The target was cytochrome c oxidase assembly factor 6 homolog.

Target sequence: MAAPSMKERQACWGARDLYWRCLDDNAEDAARCQKLRSSFEASCPQQWIKYFDKRRDYLKFKEKFEAGGFQSSQSTENS

Starting nanobody, numbered sequentially along the chain: QVQLQQSGGGLVQAGGSLRLSCAASGRTDGIIAIGWFRQAPGKEREFVGGINLSEDTITYADSVRGRFTISRDDAKATVYLQMNSLKPEDTAVYYCATSNEFGDIRRPSTYSIWGQGTQVTVSS

The two are predicted to dock like this:
């Protein structure tokens, strides 16, 4: 198998962005975004899905830390 | 199941240029990142630059920023390191490596598959 083509990557990113936007609009309630989750999973390589899920968790934690003054206790992300 | 084949090294005078290639084959559709590292004799392997394919982002070490450029050819599953304005200090064995995991792109431990290495020698 080759690396995902530009077309395949763009489809994956598009599906990711729709799913992430749905989560943004629905207070992170994944149950309300199930159809978009399925499209995301169908459009991306499995390792990329895992990567993007961890990336989103990091970004949401960072957003709360910066906006709400949360103390960071999570050490699994980059510096 | 991923194999990396490197090419393009050699001997060049200071101020010269070289382009290194890192061709990936096998199960490449899950690759998150491809990094370039180098190791001079008696030194630890150091990060040179890398590309996160899933984010379409490129990062360089400070020592090479502005002189080295990473590019890719997705159809060939190949990443290139264009090295310009080479200095004797750039003399090293250069390695490409791939990661299928979330992690710090600058750390060698993030990468599980490594190319065979190619010698770059910059004479004064």
């Amino acid at each position: 198998m080759a690396a995902p083509s530009m077309k395949e990557r763009q489809a994956c990113w598009g599906a990711r962005d729709l799913y992430w936007r749905c989560l943004d609009d629905n207070a992170e309630d994944a149950a309300r975004c199930q159809k978009l989750r399925s499209s995301f999973e169908a459009s991306c390589p499995q390792q990329w899905i895992k990567y993007f899920d961890k990336r989103r968790d990091y970004l949401k934690f960072k957003e709360k830390f910066e906006a709400g003054g949360f103390q960071s206790s999570q050490s699994t992300e980059n510096s | 199941q991923v194999q990396l084949q490197q090419s393009g090294g050699g001997l060049v005078q200071a101020g010269g240029s070289l382009r290194l290639s890192c061709a990936a084959s096998g199960r490449t559709d899950g690759i998150i990142a491809i990094g370039w590292f180098r190791q001079a004799p008696g030194k630890e392997r150091e990060f040179v630059g890398g590309i996160n394919l899933s984010e379409d982002t490129i990062t360089y070490a400070d020592s090479v920023r502005g002189r080295f450029t990473i590019s890719r050819d997705d159809a060939k599953a190949t990443v290139y390191l264009q090295m310009n304005s080479l200095k004797p200090e750039d003399t090293a064995v250069y390695y490409c490596a791939t990661s299928n995991e979330f992690g710090d792109i600058r750390r060698p431990s993030t990468y599980s598959i490594w190319g065979q290495g190619t010698q770059v020698t910059v004479s004064s």

All structures and binding effects described here were predicted, and none were measured.

The first candidate carried Ile32→Val in the binder's CDR1. The starting design had no reliable placement on the target, so Ile32 had no contacts to assign. The candidate was predicted to bind worse. Its placement was also uncertain, leaving no structural explanation.

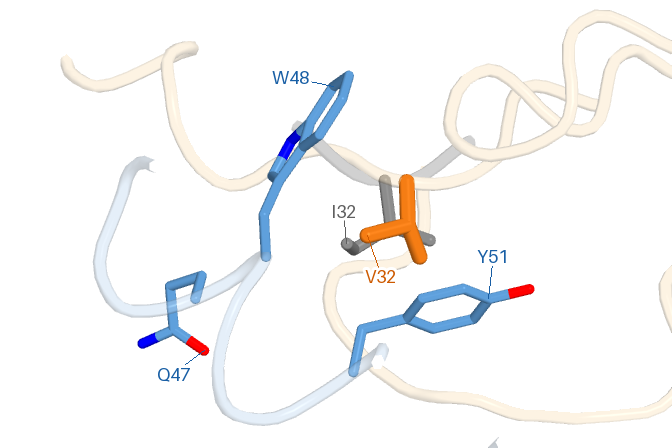
Ile32→Val with target Gln47, Trp48 and Tyr51, showing the old side chain in gray, the new one in orange and target residues in blue. The close-ups each come from a single predicted structure, whose polar contacts are dashed; the description keeps to bonds found in a majority of the models.

Ser54→Ala changed CDR2 of the starting design, again at a residue without known contacts. Predicted binding was far better, and this candidate became the parent. In the now credible complex, Ala54 nestled against target Trp48, Tyr51 and Phe52, while its backbone hydrogen-bonded to target Trp13. A methyl group probably suited this aromatic pocket better than a hydroxyl, which is costly to bury without a partner.

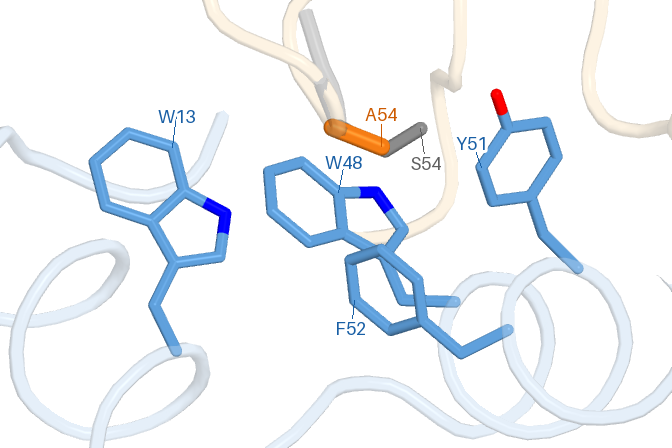
Ser54→Ala with target Trp13, Trp48, Tyr51 and Phe52.

Asn100→Ser altered a CDR3 residue that only grazed target Gln47. The candidate was predicted to bind about as well as the parent, which was retained. Serine made the same faint contact, suggesting that either polar side chain would serve.

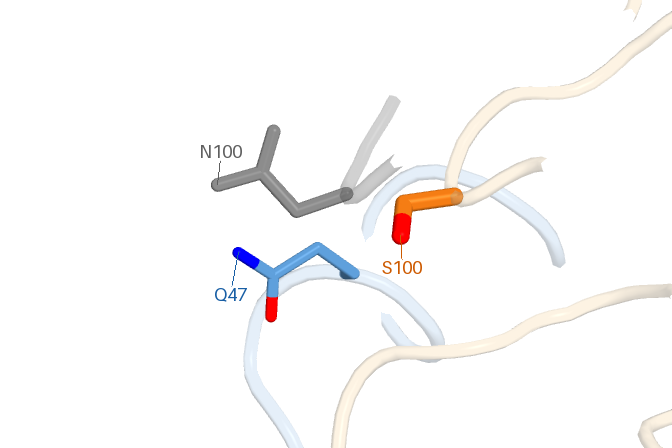
Asn100→Ser with target Gln47.

Pro108→Glu, also in CDR3, replaced a residue with no stable contact with the target. Predicted binding was essentially unchanged, and proline stayed. Glutamate found no steady partner either, so its charge apparently had little to act on.

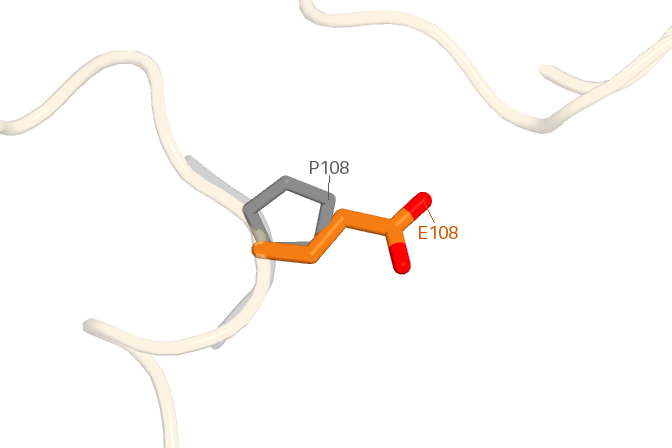
Pro108→Glu, with the old binder overlaid on the new pose and no target residue near enough to draw.

Glu55→Asp shortened a CDR2 side chain that lay against target Tyr51 and Arg55, hydrogen-bonding to the tyrosine and forming a salt bridge with the arginine. This candidate was predicted to bind worse and was dropped. Aspartate preserved the Tyr51 interactions but lost Arg55. With one methylene fewer, the same charge probably could not reach its partner.

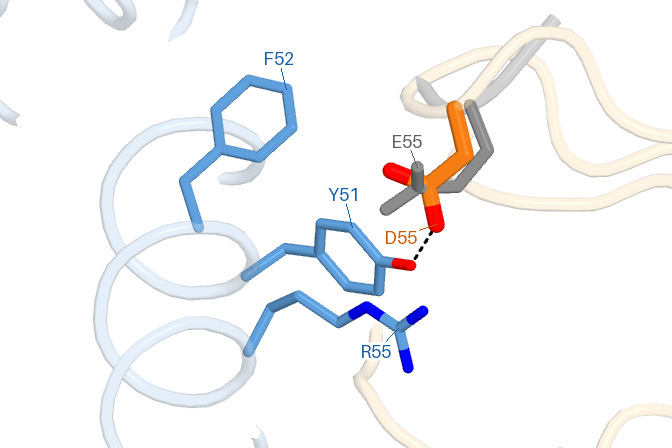
Glu55→Asp with target Tyr51, Phe52 and Arg55.

Ala33→Ser + Ile34→Thr changed neighboring CDR1 residues, neither in steady contact with the target. The pair was predicted to bind better and was carried forward. The new residues made no steady contact either, but binder Asp29 gained a backbone-to-backbone hydrogen bond with target Met1, and binder Leu53 settled against target Arg9. Binder Thr28 lost its bond to the backbone of target Ala2. The benefit may have come indirectly through loop shape, and neither substitution could be credited alone.

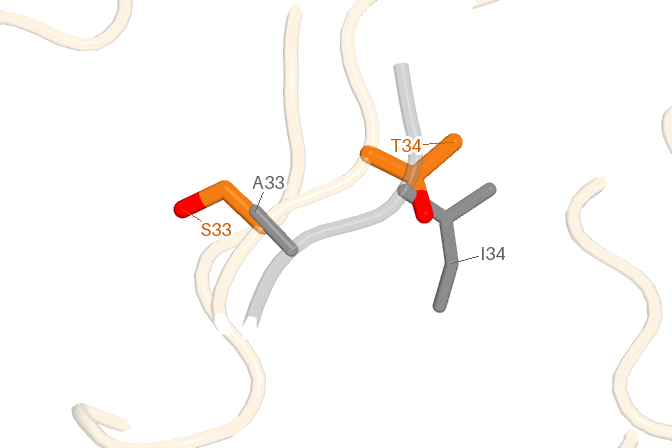
Ala33→Ser + Ile34→Thr, with no target residue near enough to draw.

Gly26→Arg added a long side chain where CDR1 brushed target Met1. Binding was predicted to be worse, so glycine remained. Arginine made no lasting contact, and hydrogen bonds from binder Thr28 and Asp29 to the backbone of target Ala3 and Met1, respectively, disappeared. Glycine's flexibility may have helped the loop follow the target's N-terminus.

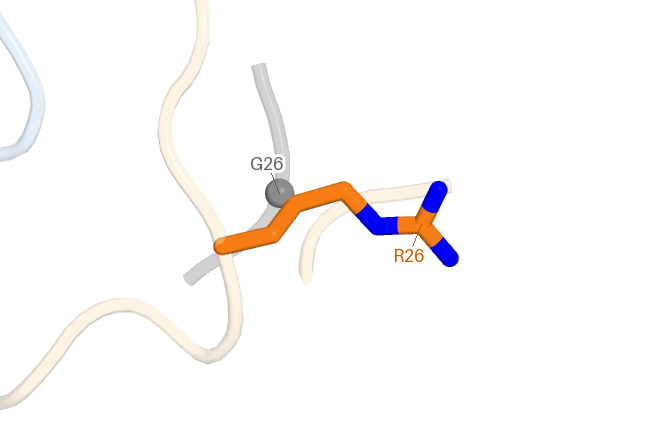
Gly26→Arg, with the old binder overlaid on the new pose and no target residue near enough to draw.

Leu53→Lys replaced a CDR2 residue resting against target Arg9 and Trp48. The candidate was predicted to bind worse than the parent and was set aside. Lysine kept the Trp48 contact but lost Arg9, and binder Thr28 lost its bond to target Ala3. Leucine can lie along the hydrocarbon portion of an arginine, whereas lysine's positive charge was probably repelled.

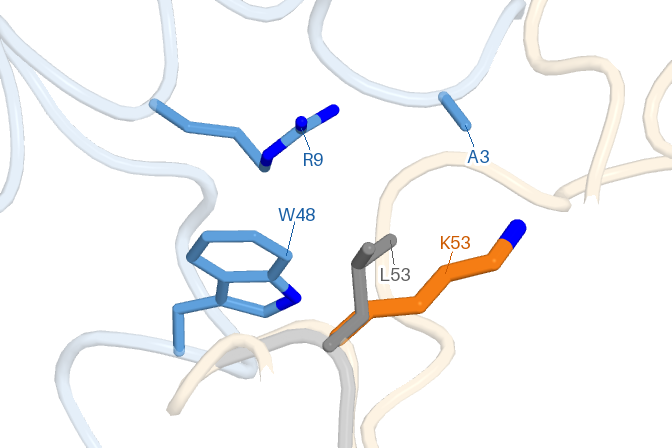
Leu53→Lys with target Ala3, Arg9 and Trp48.

Asp56→Leu changed a CDR2 residue that lay against target Trp13. Predicted to bind better, this candidate became the new parent. Leucine spread across target Met6, Arg9 and Trp13, probably because it matched their nonpolar surfaces better than a short carboxylate did. The backbone of binder Leu53 also gained a hydrogen bond to target Arg9. In CDR1, Thr28 and Asp29 gave up their backbone-to-backbone bonds with target Met1, Thr28 traded a bond to target Ala3 for one to Ala2, and Asp29 met target Pro4.

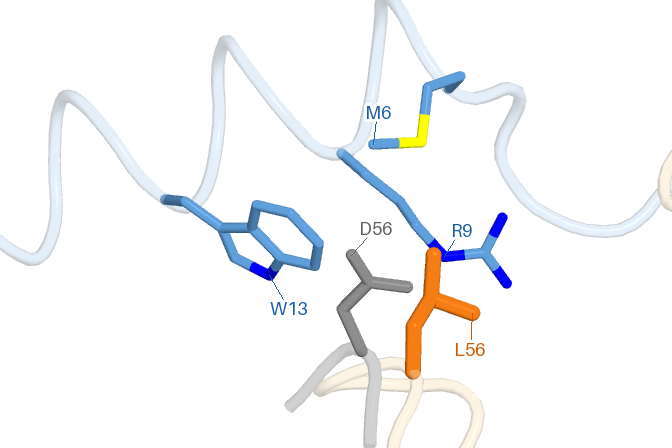
Asp56→Leu with target Met6, Arg9 and Trp13.

Ile105→Tyr introduced an aromatic ring at a CDR3 position with no persistent target contact. The candidate was predicted to bind much like the parent and was not adopted. Tyrosine did reach target Tyr51, showing that an added contact need not bring a predicted gain.

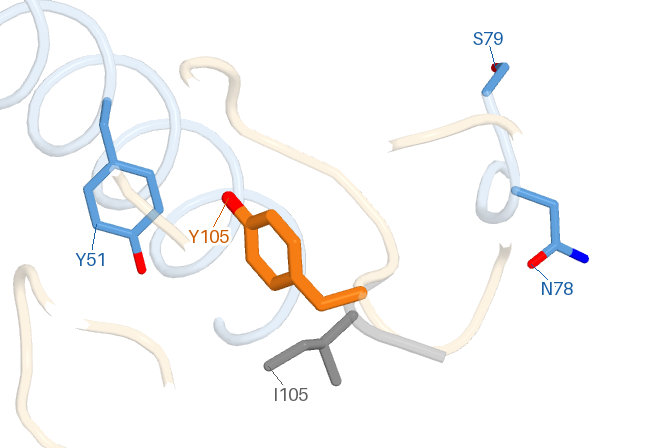
Ile105→Tyr with target Tyr51, Asn78 and Ser79.

Gly30→Lys replaced a CDR1 residue that lightly touched target Gln47 and Trp48. The prediction was for worse binding, and the parent stood. Lysine lay against Gln47, while binder Glu55 gained a salt bridge with target Arg16 and the backbone of binder Asn100 bonded to Gln47. However, binder Asp29 lost target Pro4, and Glu55 lost target Phe52. A side chain here may have shifted the loops at a cost the new bonds did not repay.

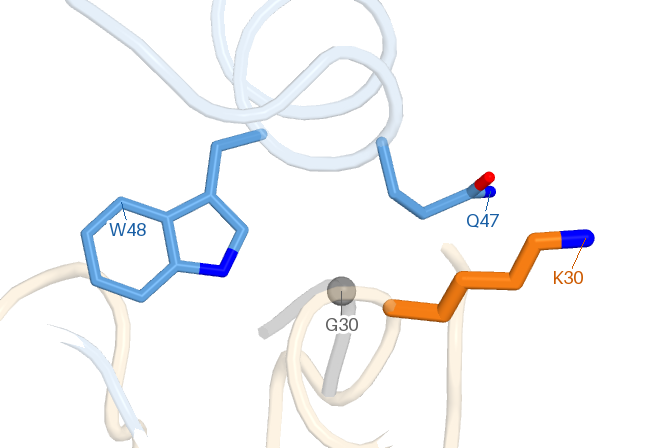
Gly30→Lys with target Gln47 and Trp48.

Ala54→Tyr enlarged the binder residue that sat among target Trp48, Tyr51 and Phe52 and bonded through its backbone to Trp13. This candidate was predicted to bind far worse and was discarded. It could no longer be placed reliably on the target. A pocket that accommodated a methyl group most likely had no room for a whole ring.

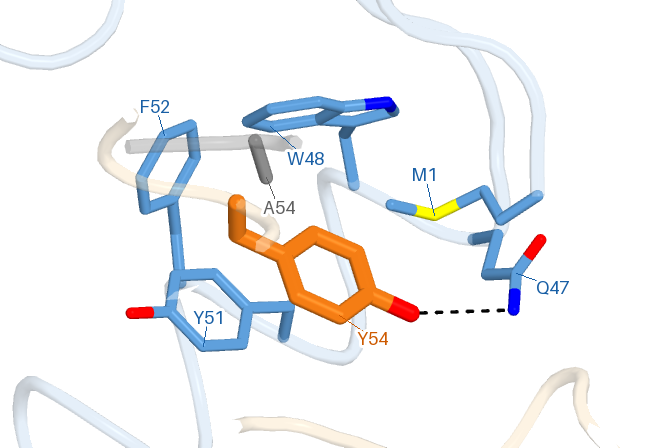
Ala54→Tyr with target Met1, Gln47, Trp48, Tyr51 and Phe52.

Ala54→Val + Asp104→Glu changed the same pocket residue together with a CDR3 residue lacking steady contacts. The pair was predicted to bind worse, and neither was kept. Valine retained alanine's contacts, and Glu104 remained unengaged. Binder Glu55 lost target Phe52 but gained a salt bridge with target Arg16, and the backbone of binder Asp29 bonded to target Trp48. Crowding by the branched valine was plausible, although its effect was not isolated.

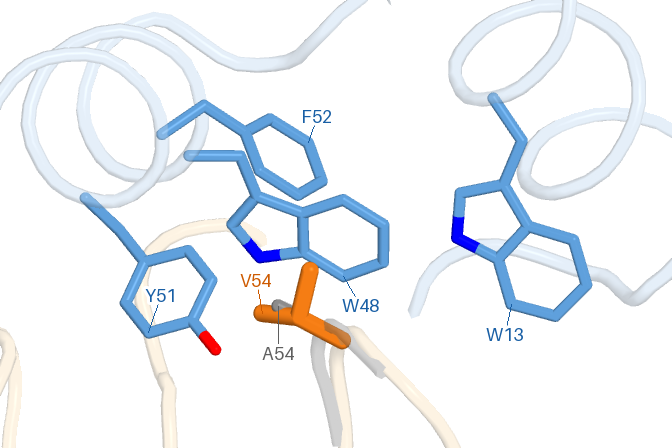
Ala54→Val with target Trp13, Trp48, Tyr51 and Phe52.

Leu56→Asp + Asn100→Ser altered the binder leucine covering target Met6, Arg9 and Trp13 and the asparagine now resting on target Gln47. Predicted binding was worse, so the parent was kept. Aspartate held only Trp13, serine merely skimmed Gln47, and several contacts of binder Thr28, Asp29 and Leu53 returned to their earlier pattern. Since Asn100→Ser alone had been neutral in an earlier parent and Asp56→Leu alone had helped, losing leucine was the likelier cause.

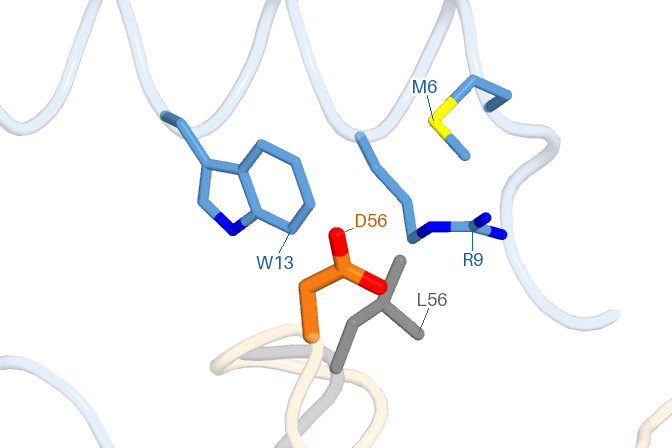
Leu56→Asp with target Met6, Arg9 and Trp13.

Asp29→Asn + Gly30→Val changed adjacent CDR1 residues, the aspartate lying against target Met1 and Pro4 and the glycine just reaching target Gln47 and Trp48. This candidate was predicted to bind worse and went no further. Asparagine only brushed target Ala2, Pro45 and Trp48, while valine leaned on Gln47. In the binder's framework, Asp74 lost its backbone bond with target Ala3 and its contact with Pro4. The hold on the N-terminus seemed to loosen, though either substitution could have been responsible.

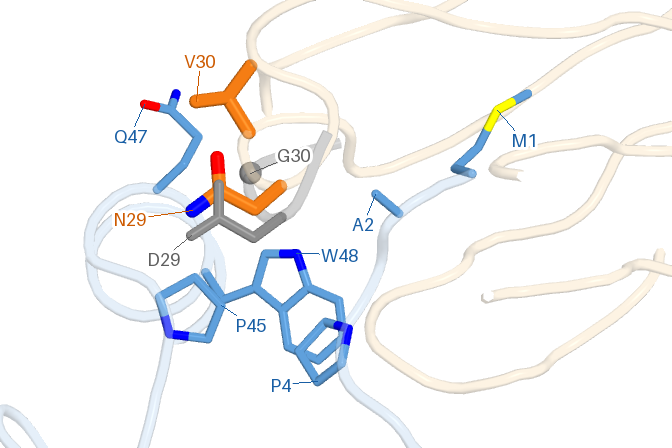
Asp29→Asn + Gly30→Val with target Met1, Ala2, Pro4, Pro45, Gln47 and Trp48.

Asp104→Arg reversed the charge of a CDR3 residue with no consistent target partner. The candidate was predicted to bind about equally well, and aspartate stayed. Arginine skimmed the target's C-terminal tail from Gln74 to Asn78, a contact probably too light to matter.

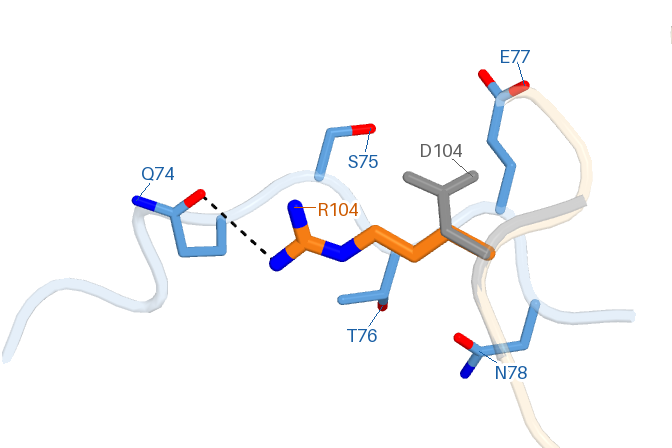
Asp104→Arg with target Gln74, Ser75, Thr76, Glu77 and Asn78.

Thr28→Tyr replaced a CDR1 residue that hydrogen-bonded to the backbone of target Met1 and Ala2. It was predicted to bind worse and was not retained. Tyrosine lay against target Ala2 and Ala3 without making those bonds, and binder Asp29 lost target Pro4. Exposed backbone probably suited a short hydroxyl side chain better than a bulky ring.

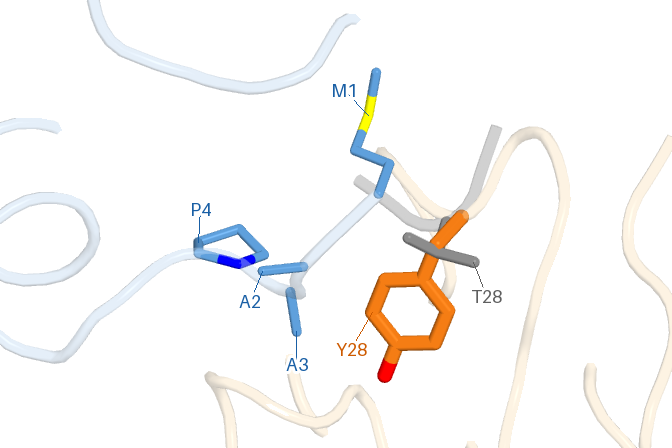
Thr28→Tyr with target Met1, Ala2, Ala3 and Pro4.

The best design carried Ala33→Ser + Ile34→Thr + Ser54→Ala + Asp56→Leu. It was predicted to bind far better than the starting nanobody, with a confidently modelled interface.

Final sequence: QVQLQQSGGGLVQAGGSLRLSCAASGRTDGIISTGWFRQAPGKEREFVGGINLAELTITYADSVRGRFTISRDDAKATVYLQMNSLKPEDTAVYYCATSNEFGDIRRPSTYSIWGQGTQVTVSS

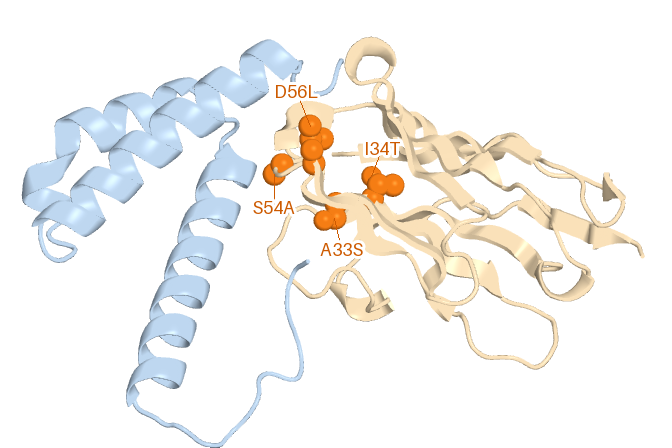
The whole final complex, with the target in pale blue, the binder in pale orange and side chains differing from the start as orange spheres.

The predictions favored a binder centered on CDR2, fitted to the target's helical surface around Trp13, Trp48, Tyr51 and Phe52. Binder position 54 needed a very small nonpolar side chain, with alanine far better than serine or tyrosine. Position 55 favored an acid long enough to reach target Arg55, and position 56 a hydrophobic residue spanning target Met6, Arg9 and Trp13. At position 53, beside target Arg9, leucine was preferred to a positive charge. Binder Ile31, Ile32, Asn52 and Phe102 added contacts around target Trp48 and Tyr51, with Phe102 extending to Lys54, Arg55 and Tyr58, although these contacts revealed little about alternatives.

The target's N-terminal loop was held by binder Thr28, Asp29 and Asp74, the last also forming a salt bridge with target Arg9. Here the predictions favored a small hydrogen-bonding residue at binder position 28, glycines at 26 and 30, and the Ser33 and Thr34 pair away from the contact surface. Single substitutions at CDR3 positions 100, 104, 105 and 108 made little difference. The changes to avoid were bulk in the aromatic pocket or where CDR1 met the target, a shorter acid at position 55, and charged replacements for the leucines at 53 and 56.